# Side-chain substitutions in a minibinder against ribosome-binding factor A

The site on ribosome-binding factor A from Chloroflexota mixes hydrophobic side chains with charged groups and exposed backbone. A binder must cover the nonpolar surface without leaving buried polar atoms unpaired. The scaffold here is an 87-residue minibinder with two helices.

Target sequence: MRRMESINGVLQKEVSDVLLFDLNDPRLAKLITVTRVQTSNDLKYAKIYVSILDDSSAKDTVEEIMAVLNGASGFISKKIKGKIKFKTVPHLAFSLDNSINDGMKILDILEQVSYPISGEK

Starting binder sequence: MEEEEKEIYEEILELLMELLEPLKDMKQNVKYEMERLKEKLKKAGGGDENGKRYPRKLEMAKEHYGQAKRQIKRVEKKIKKVEKELS

All structures, and all gains, losses and unchanged outcomes, are computed estimates rather than measurements. Substitutions always refer to the binder, and each design is compared with the parent sequence, the best one up to that point.

## Helix 2 and the surroundings of target Leu20 and Phe21

Design 1 combines p.Met60Ala and p.Lys78Leu in helix 2, and predicted binding is weaker. Met60 lies against target Lys30 and Leu31, whereas alanine only grazes Leu31. Leu78 still meets target Leu107 but gives up lysine's packing and hydrogen bond with Tyr115. Either loss could be responsible, and neither substitution is kept.

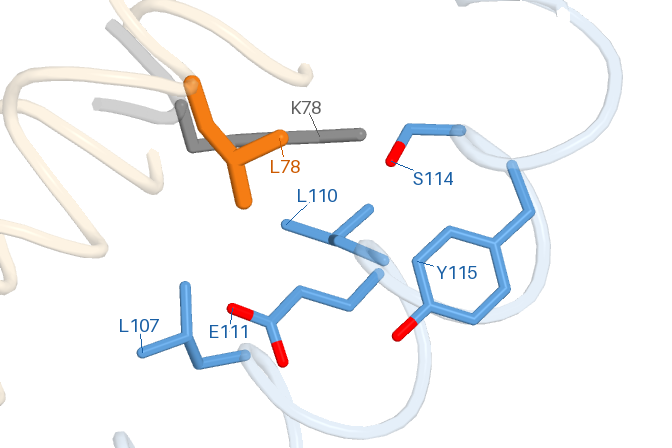
Substitution p.Lys78Leu near target Leu107 and Tyr115, with the old side chain gray, the new one orange and target residues blue. In every panel, a dashed line is a polar contact in that particular model; only those that persist from model to model count as bonds in the text.

In design 2, the helix 2 pair p.Lys57Ile and p.Gln71Ile is predicted to diminish binding. Lys57 donates hydrogen bonds to the backbone of target Leu19 and Leu20; isoleucine can only rest against Leu20. Ile71 adds target Leu107 to the existing Met104 contact. The lost backbone bonds, including one from binder Asn29 to target Val34, may outweigh the added packing. The pair is discarded.

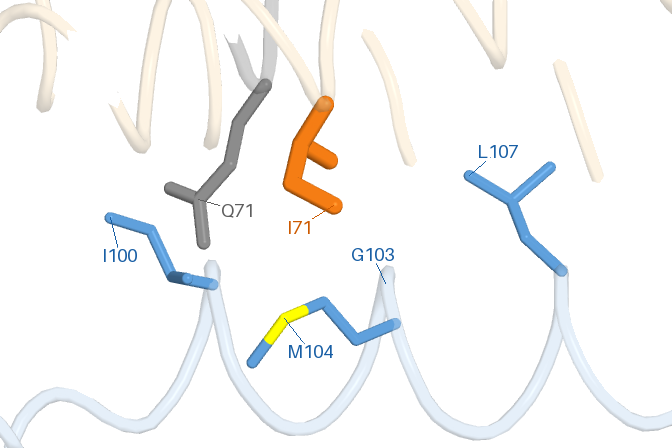
Substitution p.Gln71Ile beside target Met104 and Leu107.

Design 3 carries p.Lys40Arg and p.Glu85Ala, with essentially unchanged predicted binding. In helix 1, arginine lies against target Phe21 as lysine does, while position 85 in helix 2 has no lasting contact in either form. As with every neutral design, the parent sequence is retained.

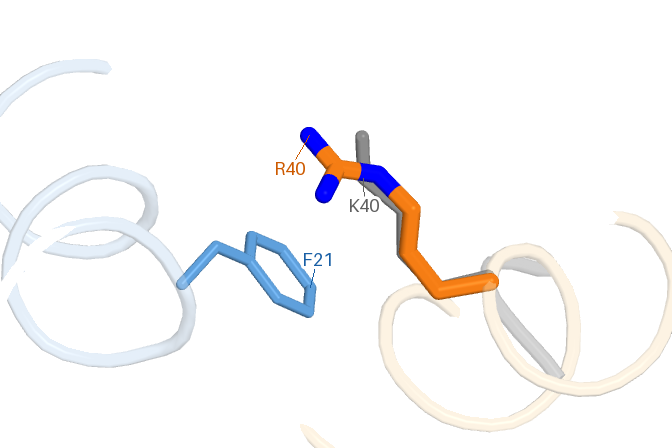
Substitution p.Lys40Arg beside target Phe21.

With p.Leu37Ser and p.Met60Ser, design 4 has weaker predicted binding and is set aside. Leu37 in helix 1 covers target Leu20 and Phe21, which serine scarcely reaches, and Ser60 lets go of target Lys30 and Leu31. Small polar side chains probably leave these surfaces poorly covered, although the two effects are not separated.

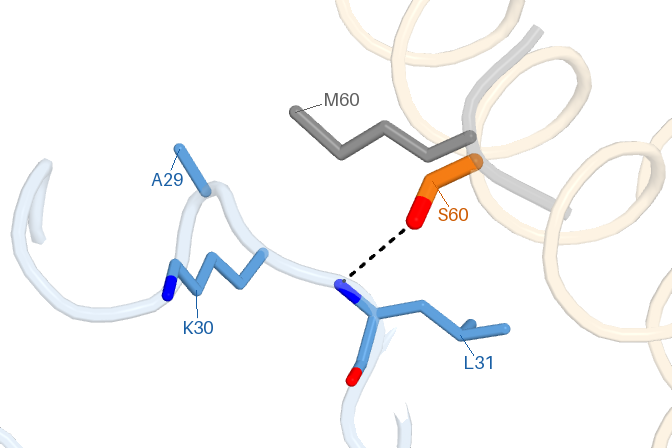
Substitution p.Met60Ser with target Ala29, Lys30 and Leu31.

## Polar contacts and the interface rim

Design 5 introduces p.Tyr32Asp and p.Arg53Tyr, and predicted binding holds steady. Asp32 in helix 1 loses tyrosine's contact with target Lys13 and its hydrogen bond to Asp17. Tyr53 in helix 2 touches target Asn24 without arginine's hydrogen bonds. New bonds from binder Arg36 to target Ser16 and from binder Asn50 to the target Phe21 backbone may compensate.

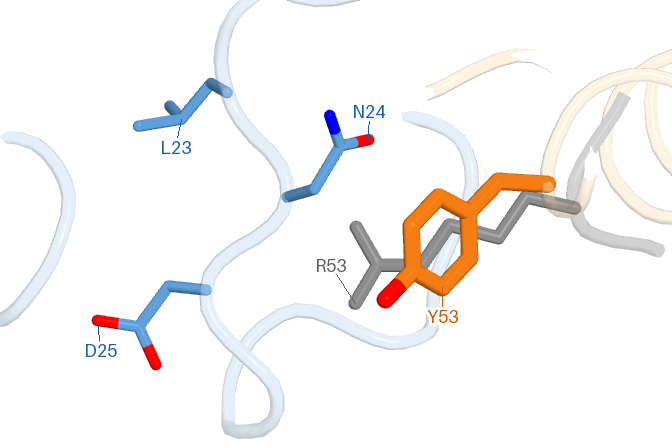
Substitution p.Arg53Tyr with target Leu23, Asn24 and Asp25.

Together, p.His64Tyr and p.Gln71Met are predicted to be neutral in design 6. Both helix 2 positions keep their target partners: Leu31 and Leu53 for the ring at 64, and Met104 for the flexible chain at 71.

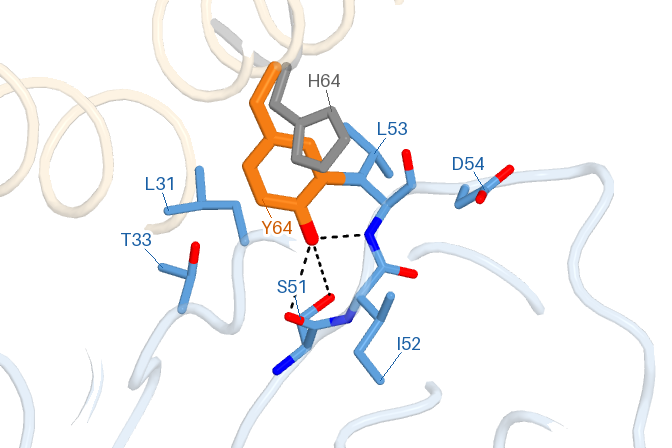
Substitution p.His64Tyr near target Leu31 and Leu53.

Design 7, with p.Asn29Glu and p.Arg74Asp, shows little change in predicted binding. Glu29 in helix 1 keeps the hydrogen bond to target Gln12 but loses that to the Val34 backbone. Asp74 in helix 2 forfeits arginine's contact with target Leu107 and salt bridges to Asp108 and Glu111. Binder Lys78 now pairs with target Glu111, perhaps offsetting the loss.

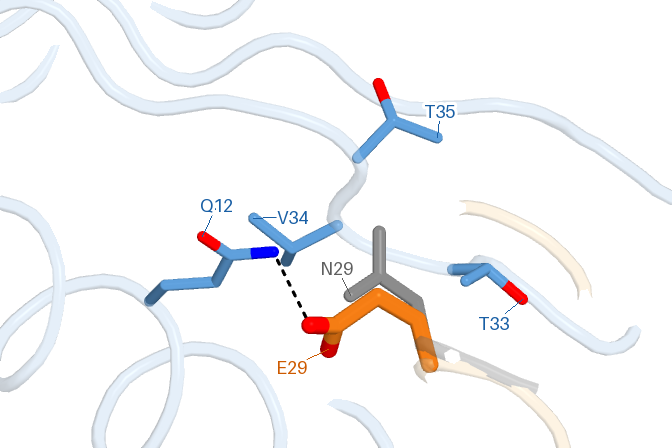
Substitution p.Asn29Glu near target Gln12 and Val34.

In design 8, p.Lys84Arg and p.Glu85Tyr leave predicted binding about the same. Both lie near the end of helix 2. Position 84 remains unengaged, and Tyr85 gains a contact with the target's terminal Lys121, which may be too mobile to offer much.

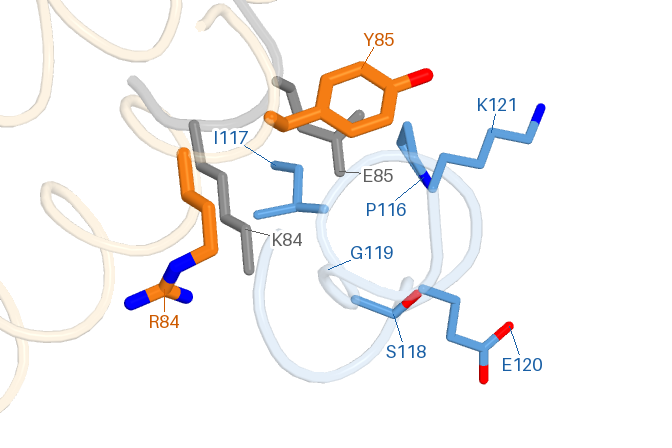
Substitutions p.Glu85Tyr and p.Lys84Arg with the target segment from Pro116 to Lys121.

## The target strand and the Ile100 patch

Design 9 pairs p.Leu23Ile with p.Met60Gln, and predicted binding is stronger. Ile23 in helix 1 preserves leucine's contact with target Ile100. Gln60 still lies against target Leu31 and, unlike methionine, hydrogen-bonds to its backbone, while binder Glu63 gains contact with target Leu53. A long side chain with an amide tip plausibly suits this loop, though its contribution is not isolated. This design becomes the parent sequence.

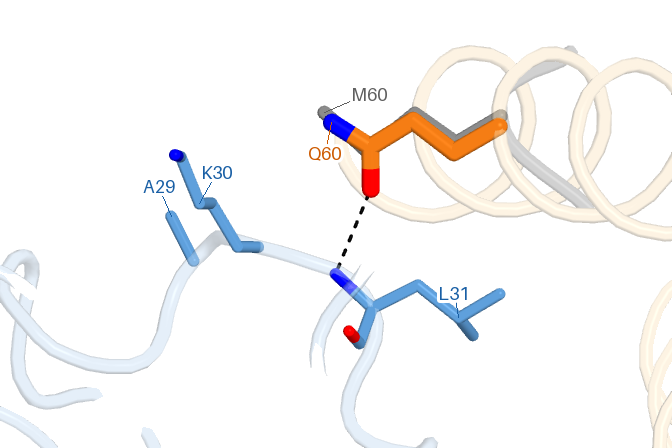
Substitution p.Met60Gln with target Ala29, Lys30 and Leu31.

Adding p.Pro22Met and p.Glu33Gln to helix 1 in design 10 is predicted to boost binding. Met22 extends proline's contact with target Ile100 to Ser99, and removing proline may steady the helix. Gln33 retains glutamate's contacts with target Leu20 and Thr33, including the Thr33 hydrogen bond, and adds a bond to the Ile32 backbone. Its amide can donate hydrogen bonds, which a carboxylate cannot. Either change could help, and both enter the parent sequence.

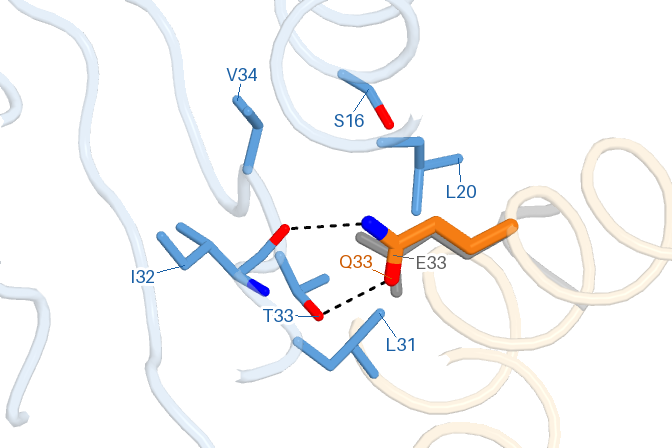
Substitution p.Glu33Gln near target Leu20, Ile32 and Thr33.

Design 11 carries p.Ile23Phe and p.Leu37Thr and is predicted to bind about as well as the new parent sequence. Position 23 trades target Ile100 for Met104, and Thr37 only brushes target Leu20 and Phe21. New contacts from binder Leu15 and Leu16 to target Ile106 and Leu110, respectively, may balance the thinner coverage.

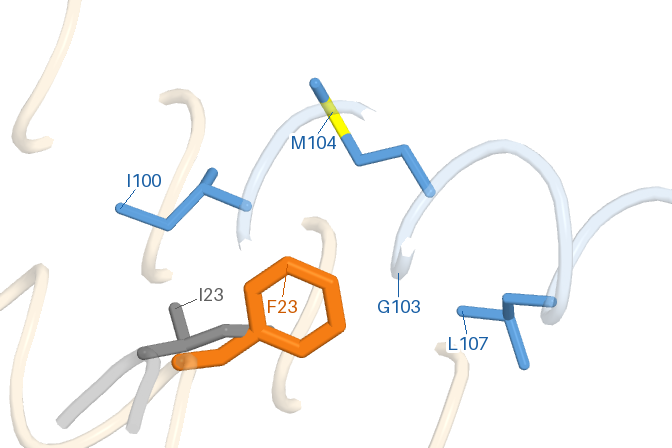
Substitution p.Ile23Phe near target Ile100 and Met104.

## The target helix around Leu107

In design 12, p.Lys52Gln and p.Arg74Pro have no clear effect on predicted binding. Loop position 52 stays free of the target. Pro74 loses arginine's contacts with target Leu107, Asp108 and Glu111, and binder Lys78 again bridges to Glu111. The Arg74 salt bridges thus appear dispensable, although proline generally risks destabilizing a helix.

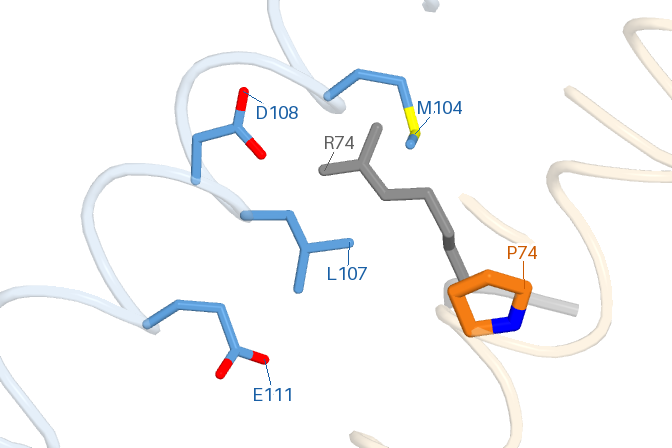
Substitution p.Arg74Pro with target Leu107, Asp108 and Glu111.

Design 13 combines p.Val75Leu and p.Lys78Glu, and predicted binding stays level. Leu75 settles against target Leu107, which valine hardly reaches. Glu78 keeps the parent sequence's contacts with target Leu107 and Leu110, adds Glu111 and Tyr115, and hydrogen-bonds to the latter. Repulsion from target Glu111 might cancel these gains.

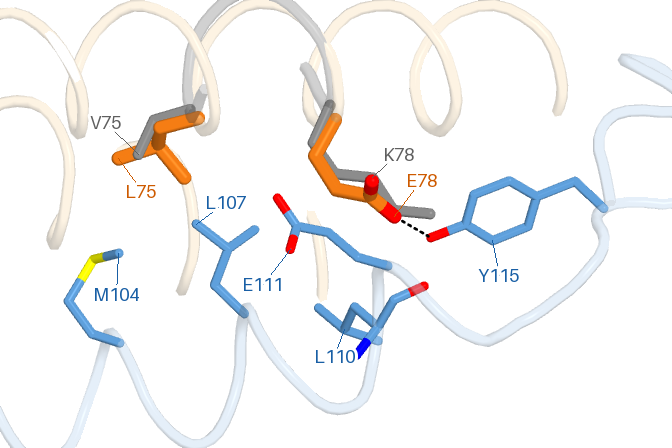
Substitutions p.Lys78Glu and p.Val75Leu near target Leu107, Glu111 and Tyr115.

With p.Gln71Met and p.Lys78Met, design 14 has similar predicted binding to the parent sequence. Met71 stays on target Met104, and Met78 adds target Glu111 to lysine's partners Leu107 and Leu110. A positive charge at 78 therefore seems unnecessary.

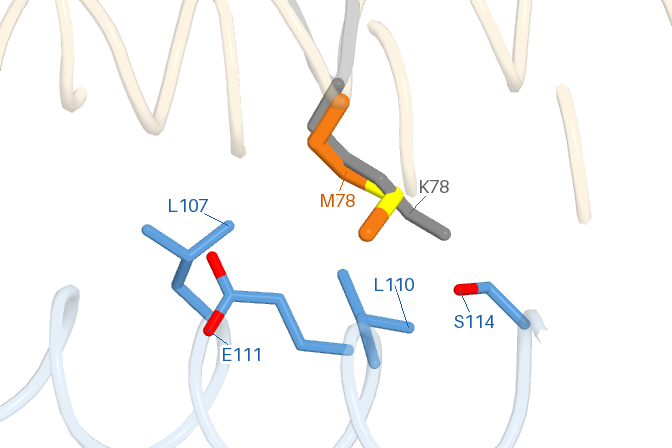
Substitution p.Lys78Met beside target Leu107, Leu110 and Glu111.

## Along helix 1 and beside target Leu53

Design 15 introduces p.Asn29Phe and p.Lys40Arg without appreciably shifting predicted binding. Phe29 replaces hydrogen bonds to target Gln12 and Val34 with packing across Gln12, Lys13, Ser16 and Val34, possibly an even exchange. Arg40 maintains the contact with target Phe21.

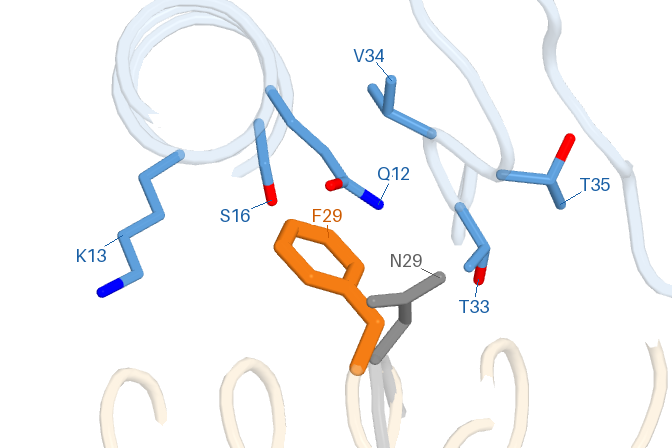
Substitution p.Asn29Phe with target Gln12, Lys13, Ser16 and Val34.

For design 16, bearing p.Ile8Tyr and p.Leu15Phe, predicted binding is stronger. Neither original residue steadily engages the target. Tyr8 now meets target Tyr115, as do binder Glu5 and Tyr9, and Phe15 covers target Gly103, Ile106 and Leu110. The larger rings probably span gaps that the aliphatic chains leave open, with glycine making room for phenylalanine. Their separate shares are unknown, and both join the parent sequence.

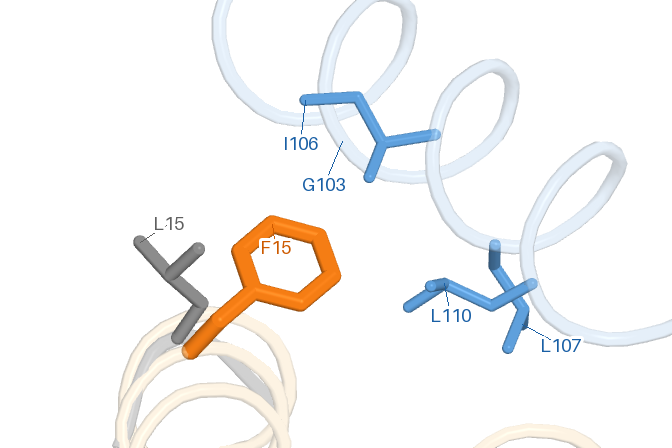
Substitution p.Leu15Phe near target Gly103, Ile106 and Leu110.

In design 17, p.Gln33Asp and p.Gln71Leu are predicted to diminish binding and are not retained. Asp33 keeps the target Leu20 contact and Thr33 hydrogen bond but loses packing with Thr33 and the bond to the Ile32 backbone. Binder Met26 also releases target Thr33 and Thr35. Leu71 still meets target Met104, so the shorter, charged residue at 33 is the likelier cause, though leucine is not ruled out.

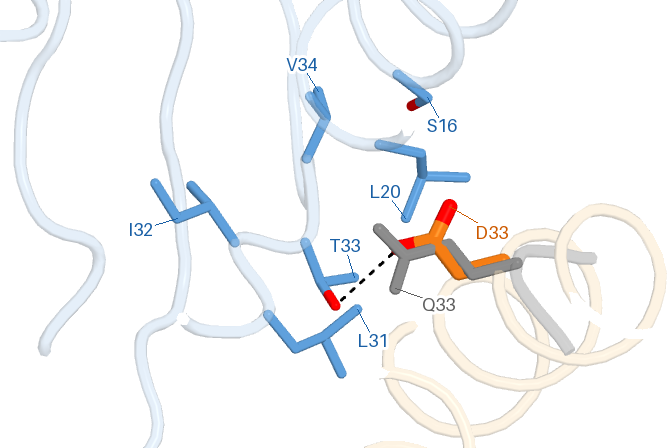
Substitution p.Gln33Asp near target Leu20, Ile32 and Thr33.

Design 18 pairs p.Asn29Met with p.Glu85Ala, and predicted binding is essentially unaltered. Met29 exchanges asparagine's hydrogen bonds for packing against target Gln12 and Thr33, and a new bond from binder Gln33 to target Ser16 may help compensate. Position 85 remains out of steady contact.

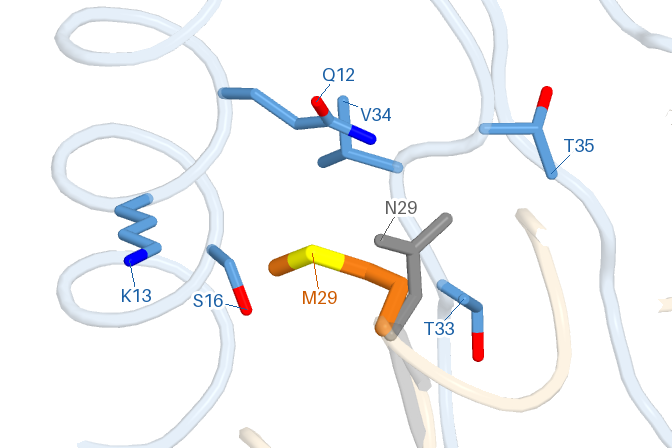
Substitution p.Asn29Met beside target Gln12 and Thr33.

The substitutions in design 19, p.His64Glu and p.Ser87Ala, are predicted to be neutral. Glu64 rests against target Leu53 as histidine does, suggesting that no ring is required. Terminal position 87 has no persistent partner before or after.

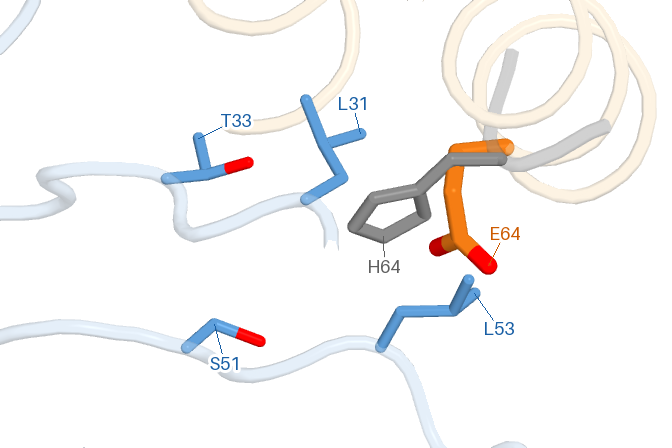
Substitution p.His64Glu near target Leu31 and Leu53.

## The interface as a whole

Design 16 is the best overall, with far stronger predicted binding than the starting sequence and a confidently modelled interface. It carries p.Ile8Tyr, p.Leu15Phe, p.Pro22Met, p.Leu23Ile, p.Glu33Gln and p.Met60Gln.

Final binder sequence: MEEEEKEYYEEILEFLMELLEMIKDMKQNVKYQMERLKEKLKKAGGGDENGKRYPRKLEQAKEHYGQAKRQIKRVEKKIKKVEKELS

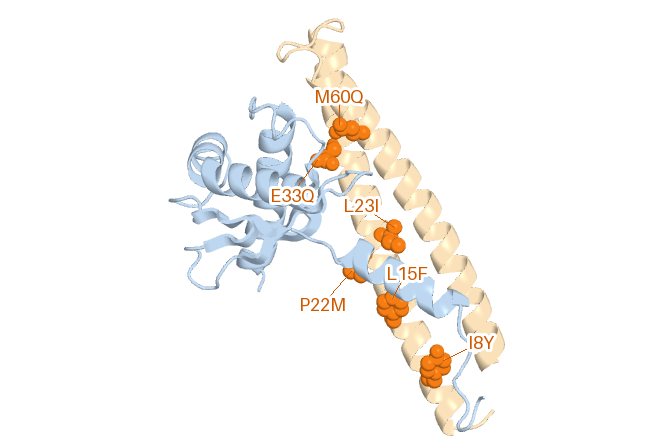
The final complex, with the target pale blue, the binder pale orange and side chains that differ from the start as orange spheres.

The predictions favor nonpolar coverage of the target from Ile100 to Tyr115, supplied by aromatic residues at binder positions 8 and 15 and hydrophobic chains at 12, 19, 22, 23 and 26. They also favor hydrogen-bond donors long enough to reach exposed backbone: Gln33 to target Ile32, Gln60 to target Leu31, and Lys57 to target Leu19 and Leu20. Nearby, binder Leu37, Lys40 and Tyr54 surround target Phe21, and binder Arg36 pairs with target Asp17.

Binder positions 29, 64 and 74 accept quite different side chains, and changes near the binder's C terminus bring no predicted gain. The changes to avoid are those seen in designs with weaker predicted binding, chiefly small residues at 60, serine at 37, aspartate at 33 and isoleucine at 57; branched hydrophobic residues at 71 and leucine at 78 also warrant caution. Because substitutions come in pairs, each preference remains an inference.